User: How can a binder satisfy a site that mixes glycine-rich loop backbone, hydrophobic patches and many positive charges? The target is a DUF1697 domain-containing protein from Alphaproteobacteria.

Target sequence: MTIYVALLRGVNVGGTNRLPMKNWRESLETQGFAKVRTYIQSGNAVFESDKAAESLPDLITADIGARFGFTPVCHVLSLDQVRAARQACTFVPEGEGAHKQVHLMFLKGGIKAYDPDGLAALATQGEQFHMGKGVFYLYTPQGFGKSVVAEKLPRFLKAEMTARNLRTVDSLIELALG

Starting minibinder, 71 residues: GEEDEDEEEFEKFSKLFNKLLKKYKKGKITAKELVKKVKEASDDSFYFMFVLQDLGKEYKDIGKEVKKRFQ

Folding the sequences together gives this model.
């Protein structure tokens, strides 16, 4: 039995992809997943299952499609993978609210192209980044919303990405362990 | 740093995004204005830019505007 974290992209935004977390939790429980808990409306769940990780994204998105009428991008990691990704994060944000300055971009599937030198040329606001195993780390000390590196990232890293800030990652680990 | 704060911030931005999308559908703002305002309004704007990219599959001028930012 494995503890998993599921990350959805683009749910509960704009009204067309509405998925109340209570309804999603109940649907996951009906599918037979154990100890299901969700974190905020952006589409984060933790649960336990004996199924292999590779089968879970399609199972989860097919059920969302059947019950709610849309199929969001879904990334599933074991808790061990999320903890390893968190432990490999070299950025130590300081001060109140600084956790919003560190983002983990979880990569689903392979990297089609990556130009780190081109991306680094845009780092005019102290941005730092590095590629980890299955995750790309971005530090934006002047703010994520103002960062040209954050805005242009998909130009220089061609991969299916789902982003979460550091506090969300820490909260999911805590929720899963608790 | 707690769940309630993160929930409130997400809900605030989601409502803004929905309002902007409705204005776009009614022709009151352009795709360029929609993308600009979404970016300006959110510390997590990268997350919503991917939502706009997916939406660009349905609305071609949104997709074109998002591609300009990613190309």
């Amino acid at each position: 039995m494995t503890i998993y974290v599921a990350l959805l992209r683009g749910v509960n935004v704009g009204g067309t992809n509405r998925l109340p977390m209570k309804n999603w939790r109940e649907s996951l429980e009906t599918q037979g997943f154990a100890k299901v808990r969700t974190y905020i409306q952006s589409g984060n769940a933790v649960f336990e299952s004996d199924k292999a990780a590779e089968s879970l994204p399609d199972l989860i998105t097919a059920d969302i499609g059947a019950r709610f009428g849309f199929t969001p991008v879904c990334h599933v990691l074991s808790l061990d993978q999320v903890r390893a990704a968190r432990q490999a994060c070299t950025f130590v944000p300081e001060g109140e609210g600084a956790h919003k300055q560190v983002h983990l971009m979880f990569l689903k599937g392979g990297i089609k192209a990556y130009d780190p030198d081109g991306l680094a040329a845009l780092a005019t606001q102290g941005e730092q980044f590095h590629m980890g195993k299955g995750v790309f780390y971005l530090y934006t000390p002047q703010g994520f919303g103002k960062s040209v590196v954050a805005e242009k990232l998909p130009r220089f890293l061609k991969a299916e990405m789902t982003a979460r800030n550091l506090r969300t990652v820490d909260s999911l680990i805590e929720l899963a362990l608790g | 740093g707690e769940e309630d704060e993160d929930e409130e911030e997400f809900e605030k931005f989601s409502k803004l995004f929905n309002k902007l999308l409705k204005k776009y559908k009614k022709g009151k703002i352009t795709a360029k204005e929609l993308v600009k305002k979404v970016k300006e309004a959110s510390d997590d704007s990268f997350y919503f830019m991917f939502v706009l990219q997916d939406l660009g599959k349905e609305y071609k001028d949104i997709g074109k505007e998002v591609k300009k930012r990613f190309q």

Model: It must offer hydrogen-bond partners, nonpolar surface and complementary charge from one compact fold. All structures and binding outcomes discussed here are a model's predictions, not measurements. Each round is compared with the reference, the best design so far.

User: What does N18T/L21T/Y47Q/F48L do?

Model: The predicted effect is neutral, so the start remains the reference. Binder Gln47 lacks the tyrosine's hydrogen bond to the backbone of target Gly10, and binder Leu48 leaves target Val13. The contacts don't explain why these losses are tolerated.

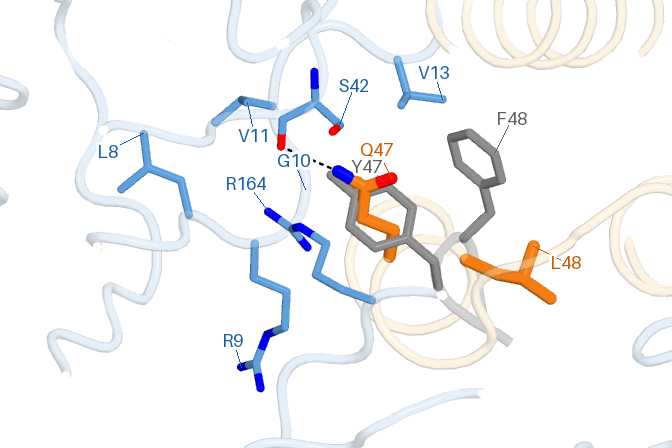
Y47Q/F48L near target Arg9, Gly10 and Val13, with old side chains gray, new ones orange and target residues blue. Here and below, any dashes link polar atoms that lie close in one sampled model; the discussion ignores those that don't recur across predictions.

User: And E7Q/F70E?

Model: This is superior by the score and becomes the reference. Binder Gln7 keeps the contacts with target Ile40 and Gln41, and binder Glu70 still lies against target Pro154. Elsewhere, binder Asp43 gains a backbone hydrogen bond to target Phe144. Glutamate may suit the nearby target Lys152 and Arg155, but neither mutation is tested alone.

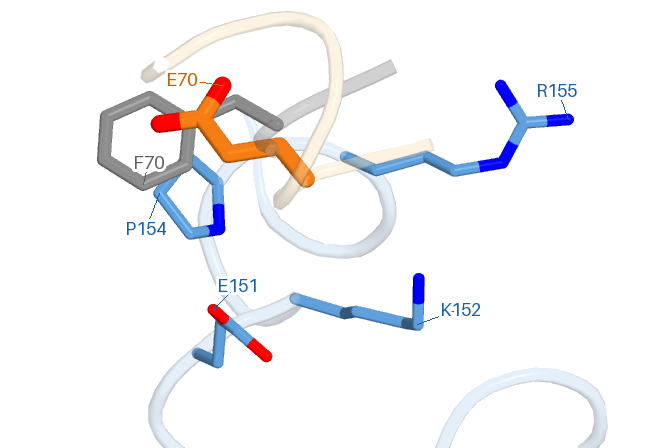
F70E beside target Lys152, Pro154 and Arg155.

User: What about Q7I/F46I?

Model: It is predicted to impair binding. Binder Ile7, with no polar side chain, loses the hydrogen bond to target Gln41. Binder Ile46 keeps target His103 and Ala163 but gives up Phe144 and Arg164. Either loss could matter.

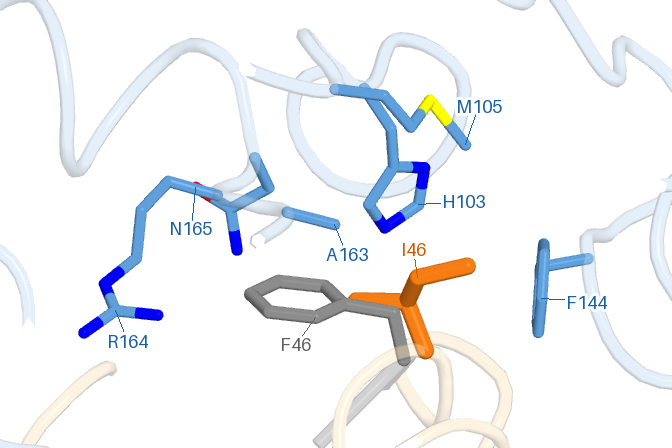
F46I among target His103, Phe144 and Ala163.

User: How does E2S/D43G/F46A/Q53L fare?

Model: It is expected to help, and all four mutations carry forward. Binder Ala46 still meets target His103 and Phe144. Binder Gly43 bonds to the backbone of target Gly145 instead of Phe144, which binder Asp44 now engages. A smaller side chain and a flexible glycine may let this loop settle better. Contacts at binder positions 2 and 53 are unchanged.

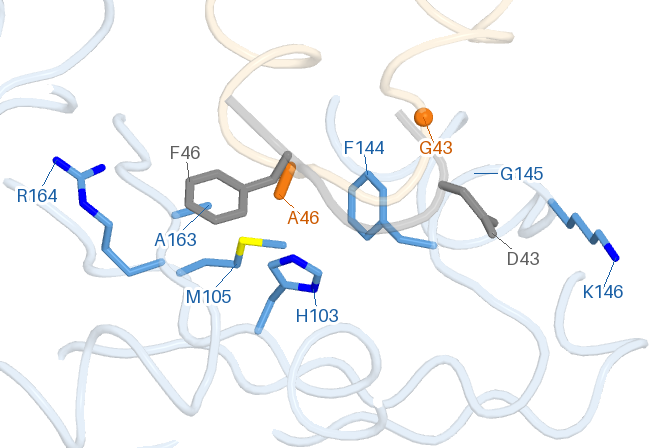
F46A/D43G near target His103, Phe144 and Gly145.

User: And S45N/F48Y/Q71L?

Model: It is about level by the score, so the reference stays. The ring at binder position 48 shifts from target Val13 to Phe144, and binder Asn45 makes only glancing contacts. Binder position 71 loses its backbone hydrogen bonds to target Lys152 and Arg155. The new packing may offset the losses.

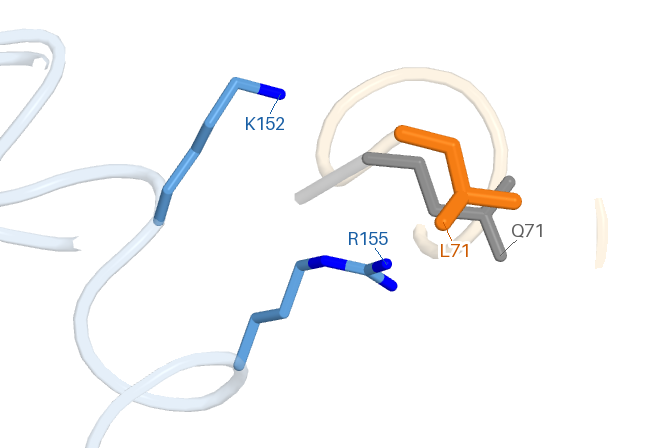
Q71L beside target Lys152 and Arg155.

User: What follows from V51G/R69Y?

Model: The predicted effect is strongly negative. Binder Gly51 has no side chain to cover target Val13, and binder Tyr69 touches target Glu151 without arginine's salt bridge. Glycine may also destabilize the binder's third helix.

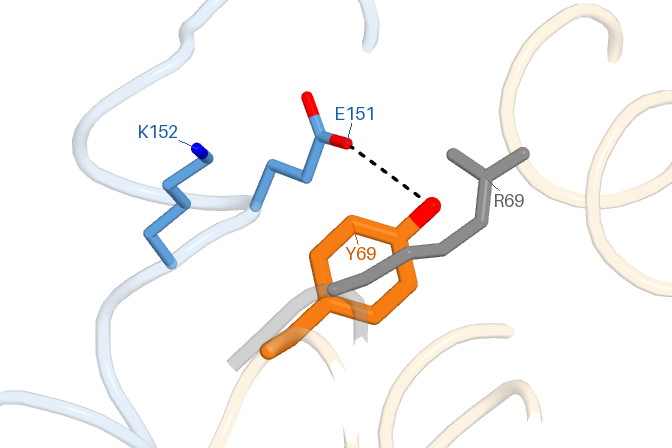
R69Y near target Glu151 and Lys152, with the old binder overlaid on the new pose.

User: How about S2T/E9D/D44E/R69K?

Model: This round is inferior by the score. Binder Glu44 rests on target Lys100, abandoning aspartate's hydrogen bonds to the backbone of target Phe144 and Gly145. Binder Lys69 trades the salt bridge with target Glu151 for contact with Arg155. Every charge is preserved, which suggests that side-chain length and shape matter.

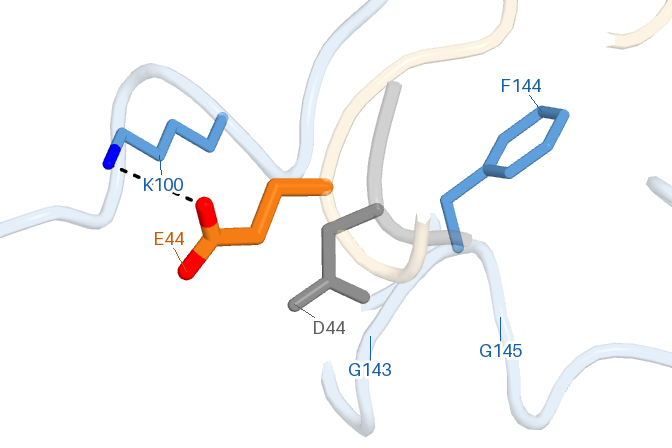
D44E with target Lys100, Phe144 and Gly145.

User: And D44N/A46F/Y47F?

Model: It is expected to hurt greatly. Binder Tyr47 hydrogen-bonds to the backbone of target Gly10, Val11 and Ser42, whereas phenylalanine, lacking the hydroxyl, finds no lasting contact. Binder Asn44 also loses aspartate's bonds. Binder Phe46 reaches more of the target, but apparently cannot compensate.

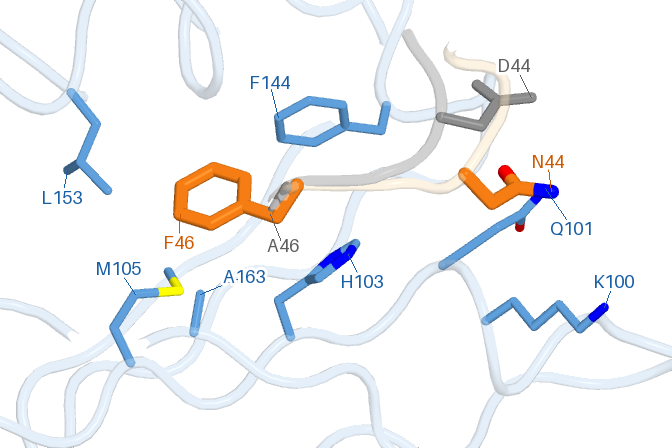
A46F/D44N near target His103, Met105 and Phe144.

User: What does F17L/S45P/A46S/E70V give?

Model: Binding is predicted to be impaired. Binder Ser46 loses alanine's packing against target His103 and Phe144. Binder Pro45 now meets Phe144 on the target, but binder Gly43 and Asp44 lose hydrogen bonds to that loop, and the aspartate finds other partners. Proline's rigidity may reshape the binder loop.

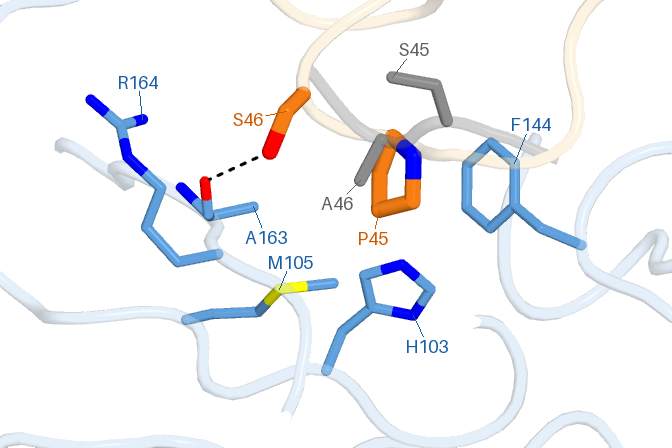
A46S/S45P among target His103, Phe144 and Ala163.

User: And E5Q/A46L?

Model: The predicted effect is negative. Neutral Gln5 on the binder turns a salt bridge with target Arg167 into a hydrogen bond. Binder Leu46 adds contact with target Met105, while binder Met49 leaves target Phe144. The lost charge, the added bulk or both may be responsible.

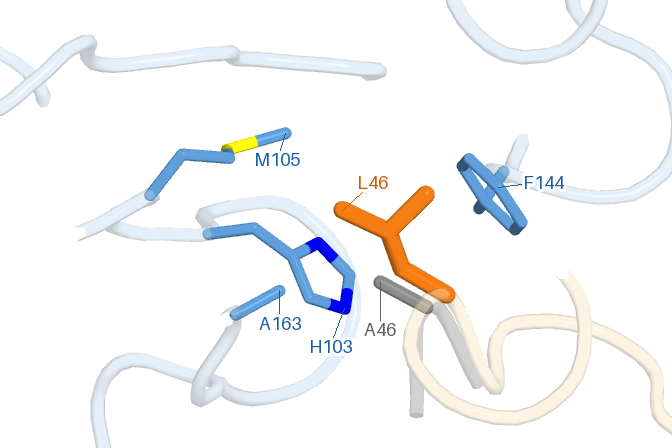
A46L beside target His103, Met105 and Phe144.

User: What happens with S14Y/F48V/F50M?

Model: It is far inferior by the score. In the reference, binder Ser14 bonds to the backbone of target Asn12, while binder Phe48 and Phe50 cover target Val13, Arg9, Met161 and Ala163. The variant cannot be placed reliably, so its contacts offer no explanation.

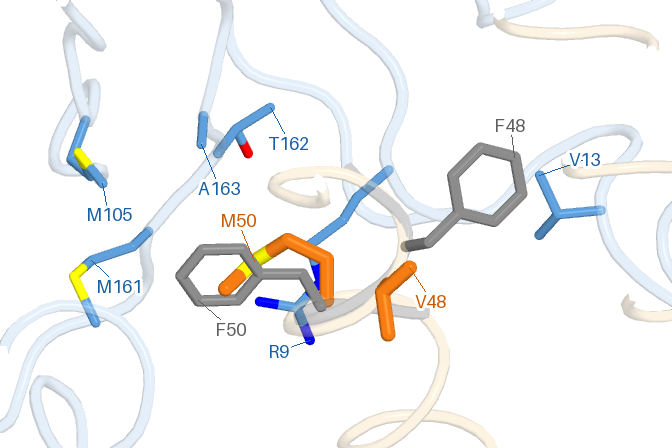
F50M/F48V with target Arg9, Val13 and Met161.

User: How about F10N/A46E?

Model: It is predicted to impair binding severely. Binder Phe10 spans target Asn12, Val13, Gln41 and Ser42, whereas asparagine merely grazes that region. Binder Asp6 also loses target Tyr39 and Ile40. Binder Glu46 gains hydrogen bonding to target Asn165, probably too little to repay losing the ring and confining a charge.

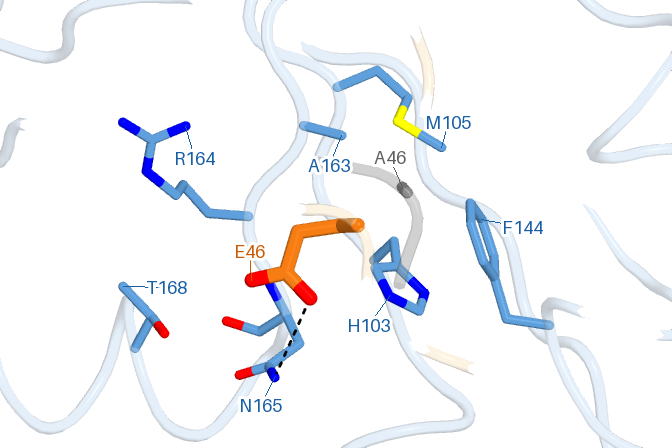
A46E among target His103, Arg164 and Asn165.

User: And F10Q/S14F?

Model: The pair is expected to hurt badly. Binder Phe14 takes over the patch that Phe10 vacates, but serine's hydrogen bond disappears, and binder Asp6 and Gln7 slip off target Ile40. Moving the ring one helical turn may displace the first helix.

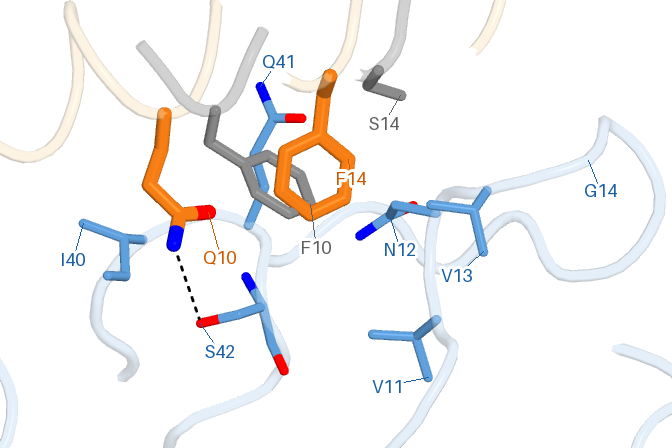
F10Q/S14F near target Asn12, Val13, Ile40 and Gln41.

User: What about E3N/Q7S/A46S/D54Y?

Model: The predicted effect is large and negative. The mutations replace the binder's partners for target Tyr39, Gln41 and His103, and remove the charge that pairs binder Asp54 with target Arg9. No trustworthy arrangement emerges, so the cause stays unresolved.

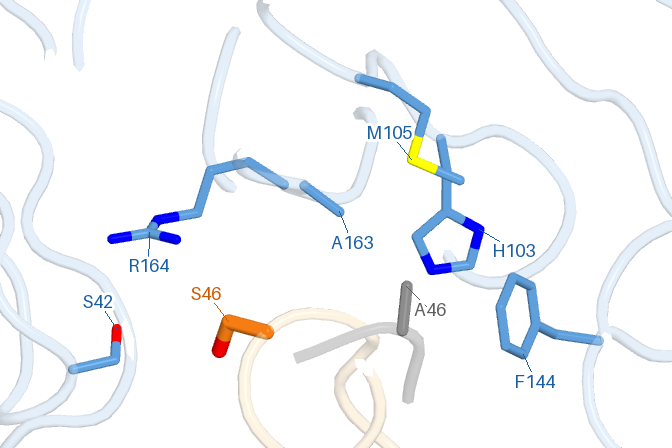
A46S near target His103 and Phe144, with the variant overlaid on the earlier design's pose.

User: And E11Q/L34F/S45N?

Model: It is predicted to improve binding and becomes the reference. Binder positions 11 and 34 have no persistent target contact before or after, and binder Asn45 only brushes the target. The backbone of binder Ala46 gains a hydrogen bond to target His103, while binder Arg69 loses its salt bridge. The benefit may be indirect, and no single mutation can be credited.

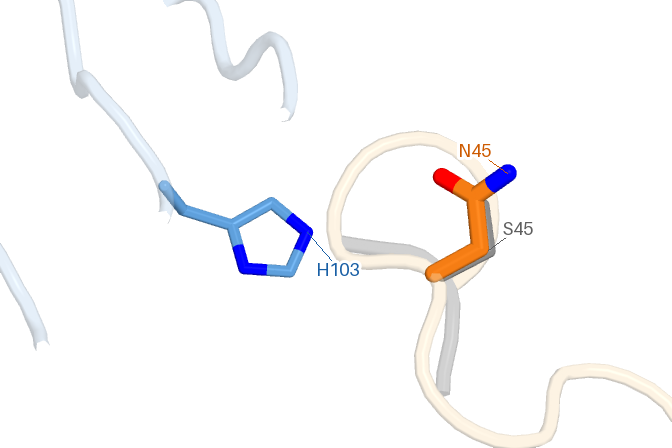
S45N beside target His103.

User: Which design is best overall?

Model: The one carrying E2S/E7Q/E11Q/L34F/D43G/S45N/F46A/Q53L/F70E. It is far superior to the start by the score, with a confidently predicted interface.

Final sequence: GSEDEDQEEFQKFSKLFNKLLKKYKKGKITAKEFVKKVKEASGDNAYFMFVLLDLGKEYKDIGKEVKKREQ

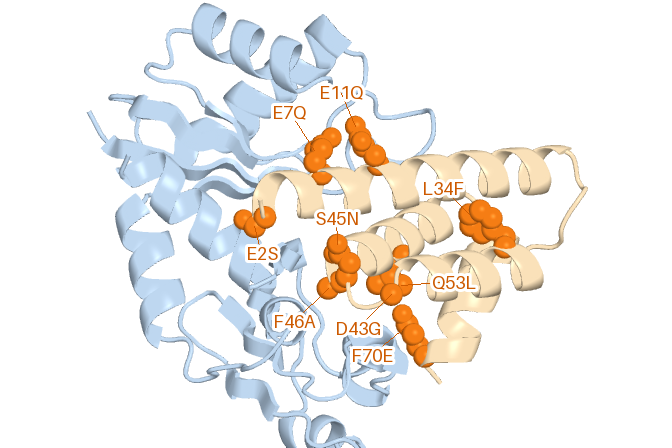
The final complex, with the target pale blue, the binder pale orange and side chains that differ from the start as orange spheres.

User: What does this target want from a binder?

Model: Because mutations come in groups, these preferences are inferences. On the binder's first helix, the predictions favor an aromatic Phe10 against target Val13 and Gln41, polar Gln7 and Ser14 bonding to target backbone, and acidic Glu5, Asp6 and Glu9 facing target Arg167 and Lys100.

In the binder's central loop and third helix, they favor a short acidic Asp44 for the backbone of target Phe144 and Gly145, and a small Ala46 against target His103. Binder Tyr47 supplies hydrogen bonds to target backbone, although an early variant tolerates glutamine there. Nonpolar Met49, Phe50 and Val51 on the binder cover hydrophobic patches, and binder Asp54 pairs with target Arg9.

The predictions disfavor designs with a polar residue at binder position 10, a large ring at 14, a replacement for Asp44, anything larger than alanine at 46, or glycine at 51. Extra contacts at one position often come with losses elsewhere, so the whole interface has to be weighed.